# Shaping an antibody Fv against MLP328

An isoleucine on a strand of MLP-like protein 328 (MLP328), from Arabidopsis thaliana, gave this site its character: its backbone hydrogen-bonded directly to that of the antibody's light chain. All structures and binding effects described here were computed, and none was tested experimentally.

Target: MATSGTYVTEVPLKGSAEKHYKRWRSENHLFPDAIGHHIQGVTIHDGEWDSHGAIKIWNYTCDGKPEVFKERREIDDENMAVTFRGLEGHVMEQLKVYDVIFQFIQKSPDDIICKITMIWEKQNDDMPEPSNYMKFVKSLAADMDDHVLKA

Starting Fv: VH: EVQLVQSGAEVKKPGSSVKVSCKASGGTFSDYAIGWVRQAPGQGLEWMGGIIPIFGTADYAQKFQGRVTITADESTTTAYMELSGLTSDDTAVYYCAREGDYWYGMDVWGQGTTVTVSS VL: EIVLTQSPDFQSVTPKEKVTITCRASQSIGSSLHWYQQKPDQPPKLLIKYASQSFSGVPSRFSGSGSGTDFTLTINGLEAEDAGTYYCHQSSSLPYTFGPGTKVDIK

In silico complex, binder last:
Amino acid sequence: MATSGTYVTEVPLKGSAEKHYKRWRSENHLFPDAIGHHIQGVTIHDGEWDSHGAIKIWNYTCDGKPEVFKERREIDDENMAVTFRGLEGHVMEQLKVYDVIFQFIQKSPDDIICKITMIWEKQNDDMPEPSNYMKFVKSLAADMDDHVLKA
Amino acid sequence: EVQLVQSGAEVKKPGSSVKVSCKASGGTFSDYAIGWVRQAPGQGLEWMGGIIPIFGTADYAQKFQGRVTITADESTTTAYMELSGLTSDDTAVYYCAREGDYWYGMDVWGQGTTVTVSS
Amino acid sequence: EIVLTQSPDFQSVTPKEKVTITCRASQSIGSSLHWYQQKPDQPPKLLIKYASQSFSGVPSRFSGSGSGTDFTLTINGLEAEDAGTYYCHQSSSLPYTFGPGTKVDIK
Repeated sequence: MATSGTYVTEVPLKGSAEKHYKRWRSENHLFPDAIGHHIQGVTIHDGEWDSHGAIKIWNYTCDGKPEVFKERREIDDENMAVTFRGLEGHVMEQLKVYDVIFQFIQKSPDDIICKITMIWEKQNDDMPEPSNYMKFVKSLAADMDDHVLKA
Repeated sequence: EVQLVQSGAEVKKPGSSVKVSCKASGGTFSDYAIGWVRQAPGQGLEWMGGIIPIFGTADYAQKFQGRVTITADESTTTAYMELSGLTSDDTAVYYCAREGDYWYGMDVWGQGTTVTVSS
Repeated sequence: EIVLTQSPDFQSVTPKEKVTITCRASQSIGSSLHWYQQKPDQPPKLLIKYASQSFSGVPSRFSGSGSGTDFTLTINGLEAEDAGTYYCHQSSSLPYTFGPGTKVDIK
């Protein structure tokens, strides 16, 4: 059992990489309306919705359990990537490092990939690997697809 | 069913401090945030600050920064709000309220604690 | 800090009529706006969460709408027990803020 690692996955999405990126980069206030069974709320702790270095608090349901998570985001416009760096939350009781990178890559005019990279380290050897959180963030990207297309 | 029960009314002198307790029963204490909201006589609601127990730190409205301390004790499922440097402008009913249980909004409120500041 | 304003400050309304209360935010808050009812000498009660979602046990005559900066609470067919003060509250950005309130009386 690894005590740290990196998960990487790709989620096929439709439409424009720029529109998907904008949603994740700048429009997190739309998440509860779009995917409210996953994300019940997002609150700005510090900064603005579209600020590099902003701190946001997420209220979500993972595996049927309500959780809260505080992150600082990093914006990389050149690569259409946003990184959520874990600061506090239920996930941080399991992990001392939890960084999730969402990158949007245009493959053809109507097809994109959301590449999700999760960098993690367990709090201790007894903690499980974060496969449930990777499954969760994959579902966020997949379920957001329809709502970005309608925008 | 989740309930929030607050400590009793207090009469305080200017310059002193007050500490109000908020005991949660029912549900899981760590599942939600506890916020503190006050209401001066005949006035509206004013958010003072709040704590998410799993974070271990509190956030405060700028107006109260430096005068208010909000804490939580998970072993007793009790949150506390302490306000120092009291003036007559601090005379109000002080509420604790929970939020963050799946859906936003303060869905459970304490009964309120009347604090009167007079010389 | 996000400022919320409410209109009107006060309404006196005949039973069974429609009540409309507006809340306006100083900047976009998406749908992170909540409505509370407060009766005299009682704590507030949550009515509408997230702009338009009725809280459990709230009568169907209460509804909310809006997004961004402009929000509306509607009471469609006012009942006597609905007299009280109504507050909007935003959770888009810390610190949280409340609107100044709208008092509703029965004519």

H: and L: mark the binder's heavy and light chains, and unprefixed residues belong to the target. Numbering is sequential along each chain.

That isoleucine, I44, paired with L:S92 and L:L94 in CDR-L3. In CDR-H2, H:F55 lay against I57, V68, K70, E88 and G89, while CDR-H3 reached Q40 and P66. This Fv was the first working design, meaning the best so far, on which each new design was built.

## Design 1: H:D31S and H:E99Q

The predicted call on H:D31S with H:E99Q was no real change in binding. Each mutation removed a negative charge from a position without a stable target contact. The CDR-H1 serine grazed P66, V68 and H90, and the CDR-H3 glutamine stayed unengaged. Although L:Y96 gained packing and a hydrogen bond with T43, the starting Fv remained the working design.

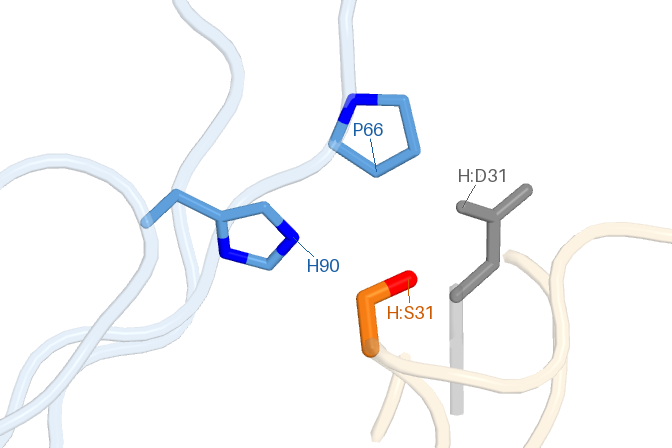
H:D31S is shown near P66 and H90, with the old side chain gray, the new one orange and target residues blue. Throughout, dashed lines are the polar contacts of just the one model drawn; the text goes by what most predictions agree on, which may be fewer bonds.

## Design 2: H:D31S and H:A33W

Against the working design, H:D31S with H:A33W likely lost on binding, and by a wide margin. Neither original CDR-H1 residue had held the target steadily, and the mutant could not be placed reliably, leaving no contacts to interpret. Tryptophan may have been too bulky for the alanine's space. The pair was dropped.

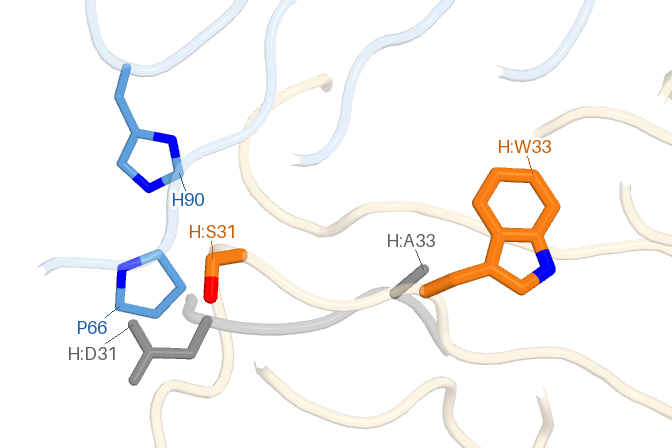
H:D31S and H:A33W are shown with P66 and H90.

## Design 3: H:I54Q and L:Y96L

Had the binder taken on H:I54Q and L:Y96L, the expected result would have been a slight loss of binding. H:I54 had rested against H90 and E93; glutamine hydrogen-bonded to E93 but let go of H90. In CDR-L3, leucine lost the tyrosine's faint touch on T43.

The binder also shifted: H:I52 left V68, and H:F55 traded I57 and K70 for H90 and E93. New polar bonds, including one from H:T57 to E88, perhaps failed to repay the lost nonpolar packing. Neither mutation was kept.

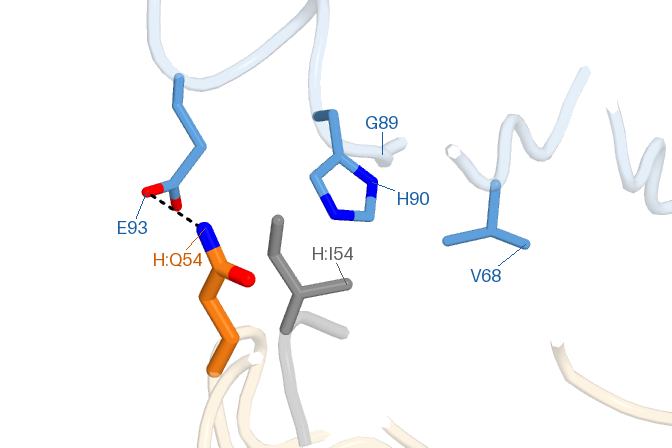
H:I54Q is shown with V68, G89, H90 and E93.

## Design 4: H:D31S and H:F55W

For the variant with H:D31S and H:F55W, predicted binding strength shrank sharply. No dependable binding geometry emerged, and the pair was discarded. Phenylalanine had fitted among I57, V68 and their neighbors, so the larger indole plausibly overfilled that patch, though it was not tested alone.

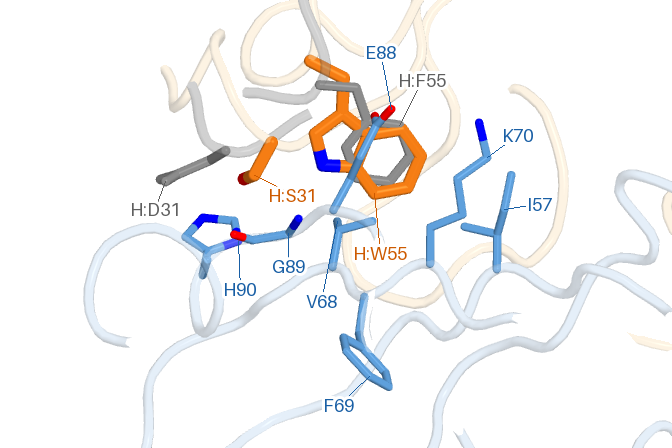
H:F55W and H:D31S are shown with I57, V68, F69, K70, E88, G89 and H90.

## Design 5: H:D31S and L:S92Y

The model suggested that H:D31S with L:S92Y left affinity far lower than before. L:S92 had made a backbone hydrogen bond with I44. Tyrosine has the same backbone, but its ring may have prevented the close approach that pairing requires. The complex was too uncertain to confirm this, and the working design stood.

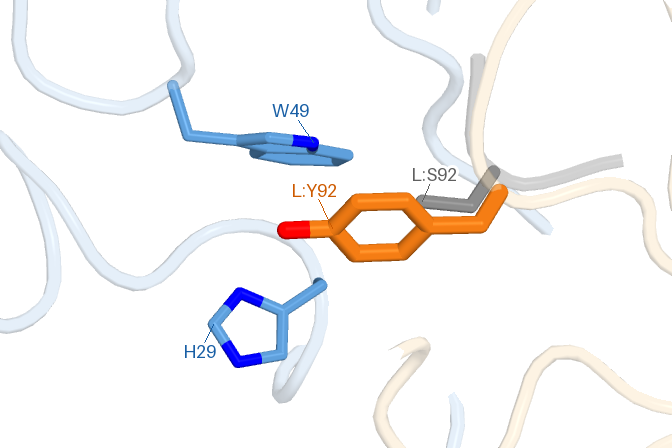
L:S92Y is shown with H29 and W49.

## Design 6: H:D31S and H:I54M

For H:D31S with H:I54M, the predicted call was enhanced binding. Methionine kept the isoleucine's contacts with H90 and E93 and added V68 and G89, while H:F55 gave up G89. A longer, flexible nonpolar chain seemed to follow this surface better than a branched one. H:S31 only brushed V68 and H90, making methionine the likelier contributor, although it was not isolated. Both mutations entered the working design.

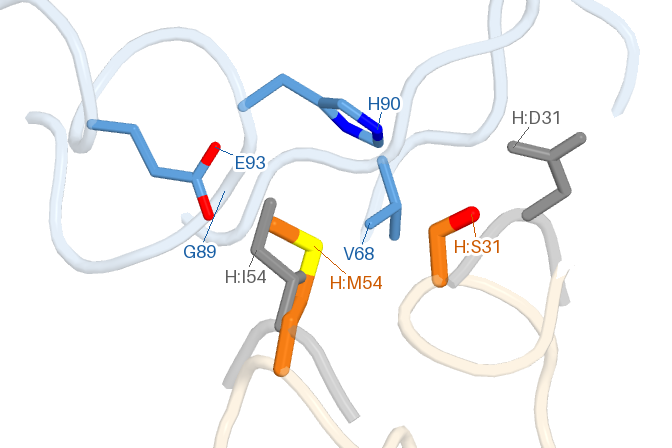
H:I54M and H:D31S are shown with V68, G89, H90 and E93.

## Design 7: H:M54I and L:S91Y

Against the working design, H:M54I with L:S91Y was predicted to lose on binding. Restoring isoleucine surrendered V68 and G89, and tyrosine reduced the backbone hydrogen bond between L:S91 and T43 to a glancing contact. Elsewhere, H:W103 replaced H:Y104 against Q40, and H:Y32 met P66. Either mutation could have caused the decline, and neither was kept.

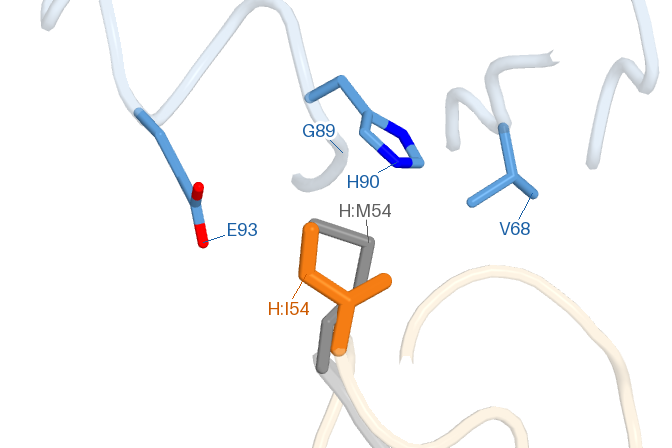
H:M54I is shown with V68, G89, H90 and E93.

## Design 8: H:G50W and L:S31R

Taking on H:G50W and L:S31R was expected to improve binding. Tryptophan reached I57 from a CDR-H2 position where glycine had made no lasting contact. In CDR-L1, arginine turned a hydrogen bond with acidic D33 into a salt bridge. Both were sensible chemical matches, and together they apparently outweighed losses such as H:I52 leaving V68 and L:Y50 leaving P32. Both were carried forward.

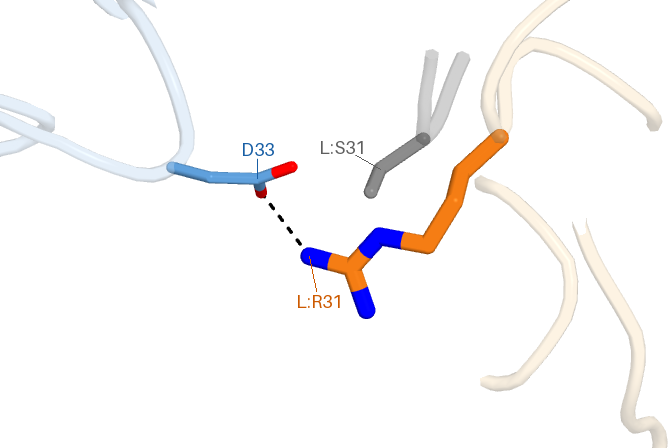
L:S31R is shown with D33.

## Design 9: H:M54I, H:W103K, L:S32Y and L:S93R

With H:M54I, H:W103K, L:S32Y and L:S93R, computed binding strength fell steeply. H:W103 in CDR-H3 had covered G41, T43, I57, W58, N59 and V68. H:M54 had lain against G89, H90 and E93, and L:S93 against I44, while L:S32 had no steady partner. Without a trustworthy placement of the mutant, the loss could not be traced to any one mutation. The set was dropped.

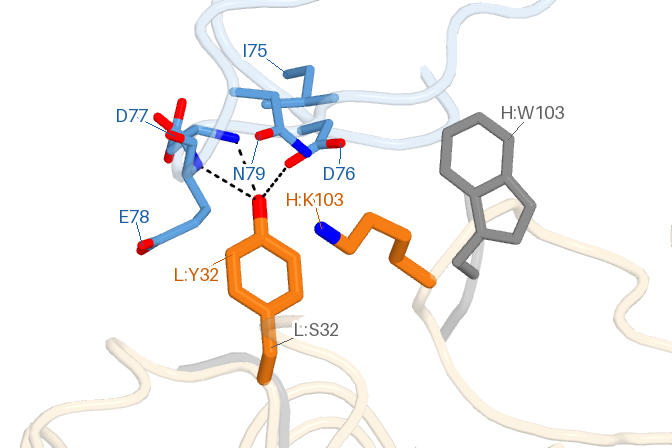
H:W103K and L:S32Y are shown with I75, D76, D77, E78 and N79, the old binder overlaid on the new pose.

## Design 10: H:E99Y, H:W103K, H:Y104W and L:G30Y

The model suggested that H:E99Y, H:W103K, H:Y104W and L:G30Y left affinity higher than before. Lysine gave up the broad footprint of H:W103 and merely skimmed P32 and Q40. However, H:W104 settled onto T43, I57 and N59, whereas tyrosine had hydrogen-bonded to the Q40 backbone. The neighboring position thus seemed to inherit the job of covering the strands with a large ring.

In CDR-L1, L:Y30 reached H29, a contact glycine had lacked, while H:Y99 remained unengaged. All four mutations joined the working design, their separate contributions unresolved.

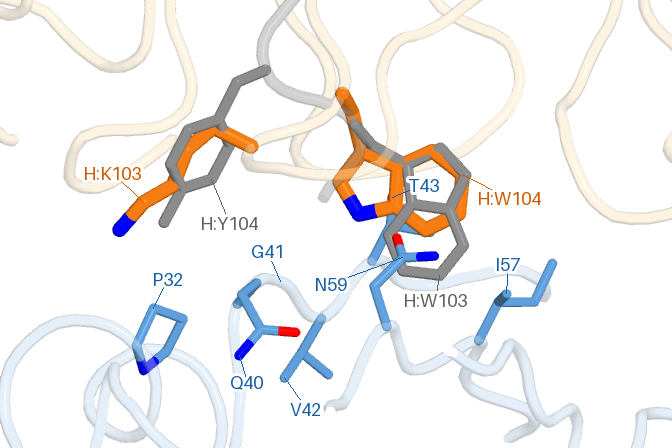
H:W103K and H:Y104W are shown with P32, Q40, G41, V42, T43, I57 and N59, the old binder overlaid on the new pose.

## Design 11: H:S30R

The predicted call on H:S30R was essentially unchanged binding. Arginine formed a salt bridge with E93 from a previously idle CDR-H1 position, while L:Y96 lost its packing against T43. An exposed ion pair often barely repays the cost of shedding water, which may have applied here. The mutation was not adopted.

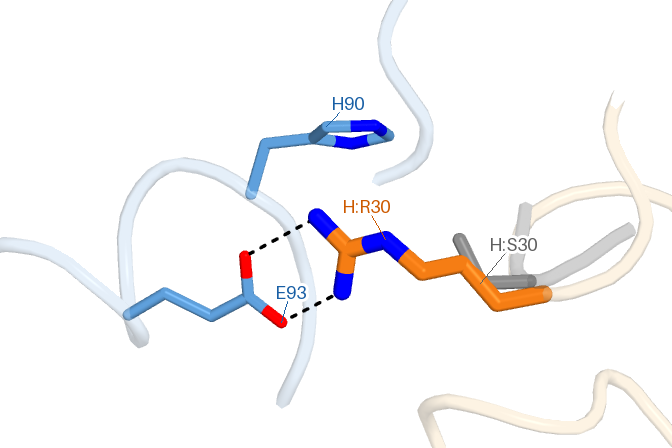
H:S30R is shown with H90 and E93.

## Design 12: H:S31T, H:F55L and L:Y30F

Against the working design, H:S31T, H:F55L and L:Y30F together likely lost on binding. Threonine packed against E67 and H90 and hydrogen-bonded to H90, L:F30 kept H29 and added W49, and leucine retained the partners of H:F55. However, H:W104 lost T43 and I57, and H:M54 exchanged G89 for V68. Thinner coverage of the strands, or a looser fit by leucine, may have outweighed the gains. The working design was unchanged.

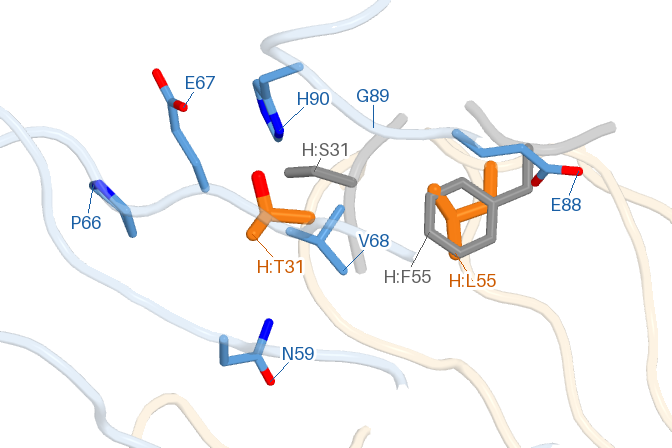
H:F55L and H:S31T are shown with N59, P66, E67, V68, E88, G89 and H90.

## Design 13: H:Y102T

Had the binder taken on H:Y102T, predicted binding would have stayed about the same. Threonine preserved the packing against Q40 and added a backbone hydrogen bond with G41, so the ring appeared dispensable at this CDR-H3 position. Elsewhere, H:S31 gained a hydrogen bond to H90 and L:Y96 lost packing against T43. The working design kept its tyrosine.

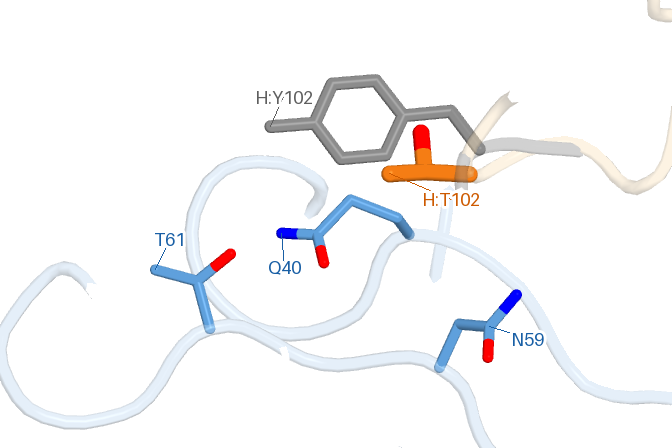
H:Y102T is shown with Q40, N59 and T61.

## Design 14: H:S30R, H:S31T and L:S93R

For the variant with H:S30R, H:S31T and L:S93R, predicted binding strength grew slightly. H:R30 again bridged to E93, and H:T31 replaced the serine's faint contacts with packing against E67 and H90 and a hydrogen bond to H90. Where L:S93 had only grazed T43 and I44, arginine lay against I44, hydrogen-bonded to the G47 backbone and formed a salt bridge with E48. Since H:S30R alone had tied, the small gain probably needed at least one of its companions. All three were kept.

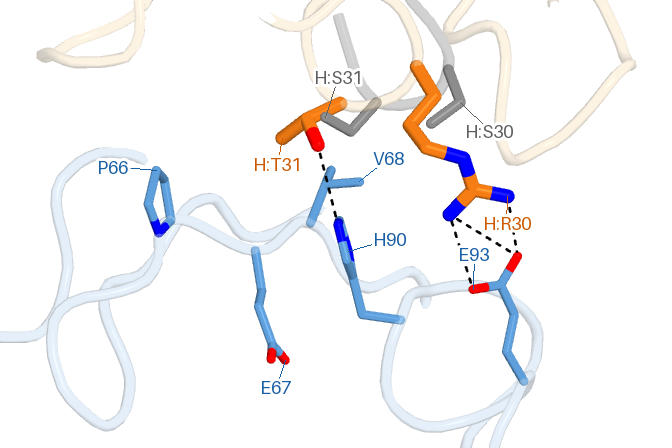
H:S31T and H:S30R are shown with P66, E67, V68, H90 and E93.

## The final design

Design 14 was the best overall, with predicted binding far better than that of the starting Fv. It carried H:S30R, H:D31T, H:G50W, H:I54M, H:E99Y, H:W103K, H:Y104W, L:G30Y, L:S31R and L:S93R.

Final Fv: VH: EVQLVQSGAEVKKPGSSVKVSCKASGGTFRTYAIGWVRQAPGQGLEWMGWIIPMFGTADYAQKFQGRVTITADESTTTAYMELSGLTSDDTAVYYCARYGDYKWGMDVWGQGTTVTVSS VL: EIVLTQSPDFQSVTPKEKVTITCRASQSIYRSLHWYQQKPDQPPKLLIKYASQSFSGVPSRFSGSGSGTDFTLTINGLEAEDAGTYYCHQSSRLPYTFGPGTKVDIK

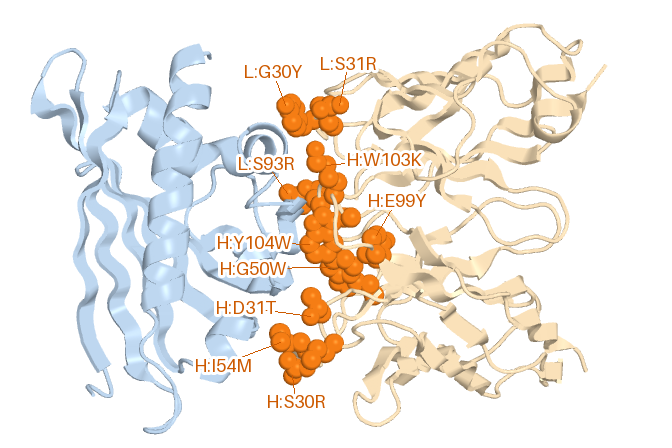
The whole final complex is shown with the target pale blue, the binder pale orange and side chains that differ from the start as orange spheres.

## What MLP328 wanted from a binder

The predictions favored nonpolar coverage around I57, V68 and G89: isoleucine at H:52, flexible methionine at H:54, phenylalanine at H:55 and a tryptophan at H:103 or H:104. They also favored preserving the CDR-L3 backbone bonds to T43 and I44, made by L:L94 and the small serines at L:91 and L:92.

Around that core, the best model set H:T31 against H90 and L:Y30 against H29. It met acidic residues with positive charges: L:R31 and H:K103 at D33, L:R93 at E48 and H:R30 at E93, although the last brought no clear benefit alone.

The predictions argued against designs with tryptophan at H:33, tryptophan or leucine at H:55, glutamine at H:54, or tyrosine at L:91 or L:92, though each was tested only alongside other mutations. Added polar contacts did not appear to compensate when packing on the central strands was lost.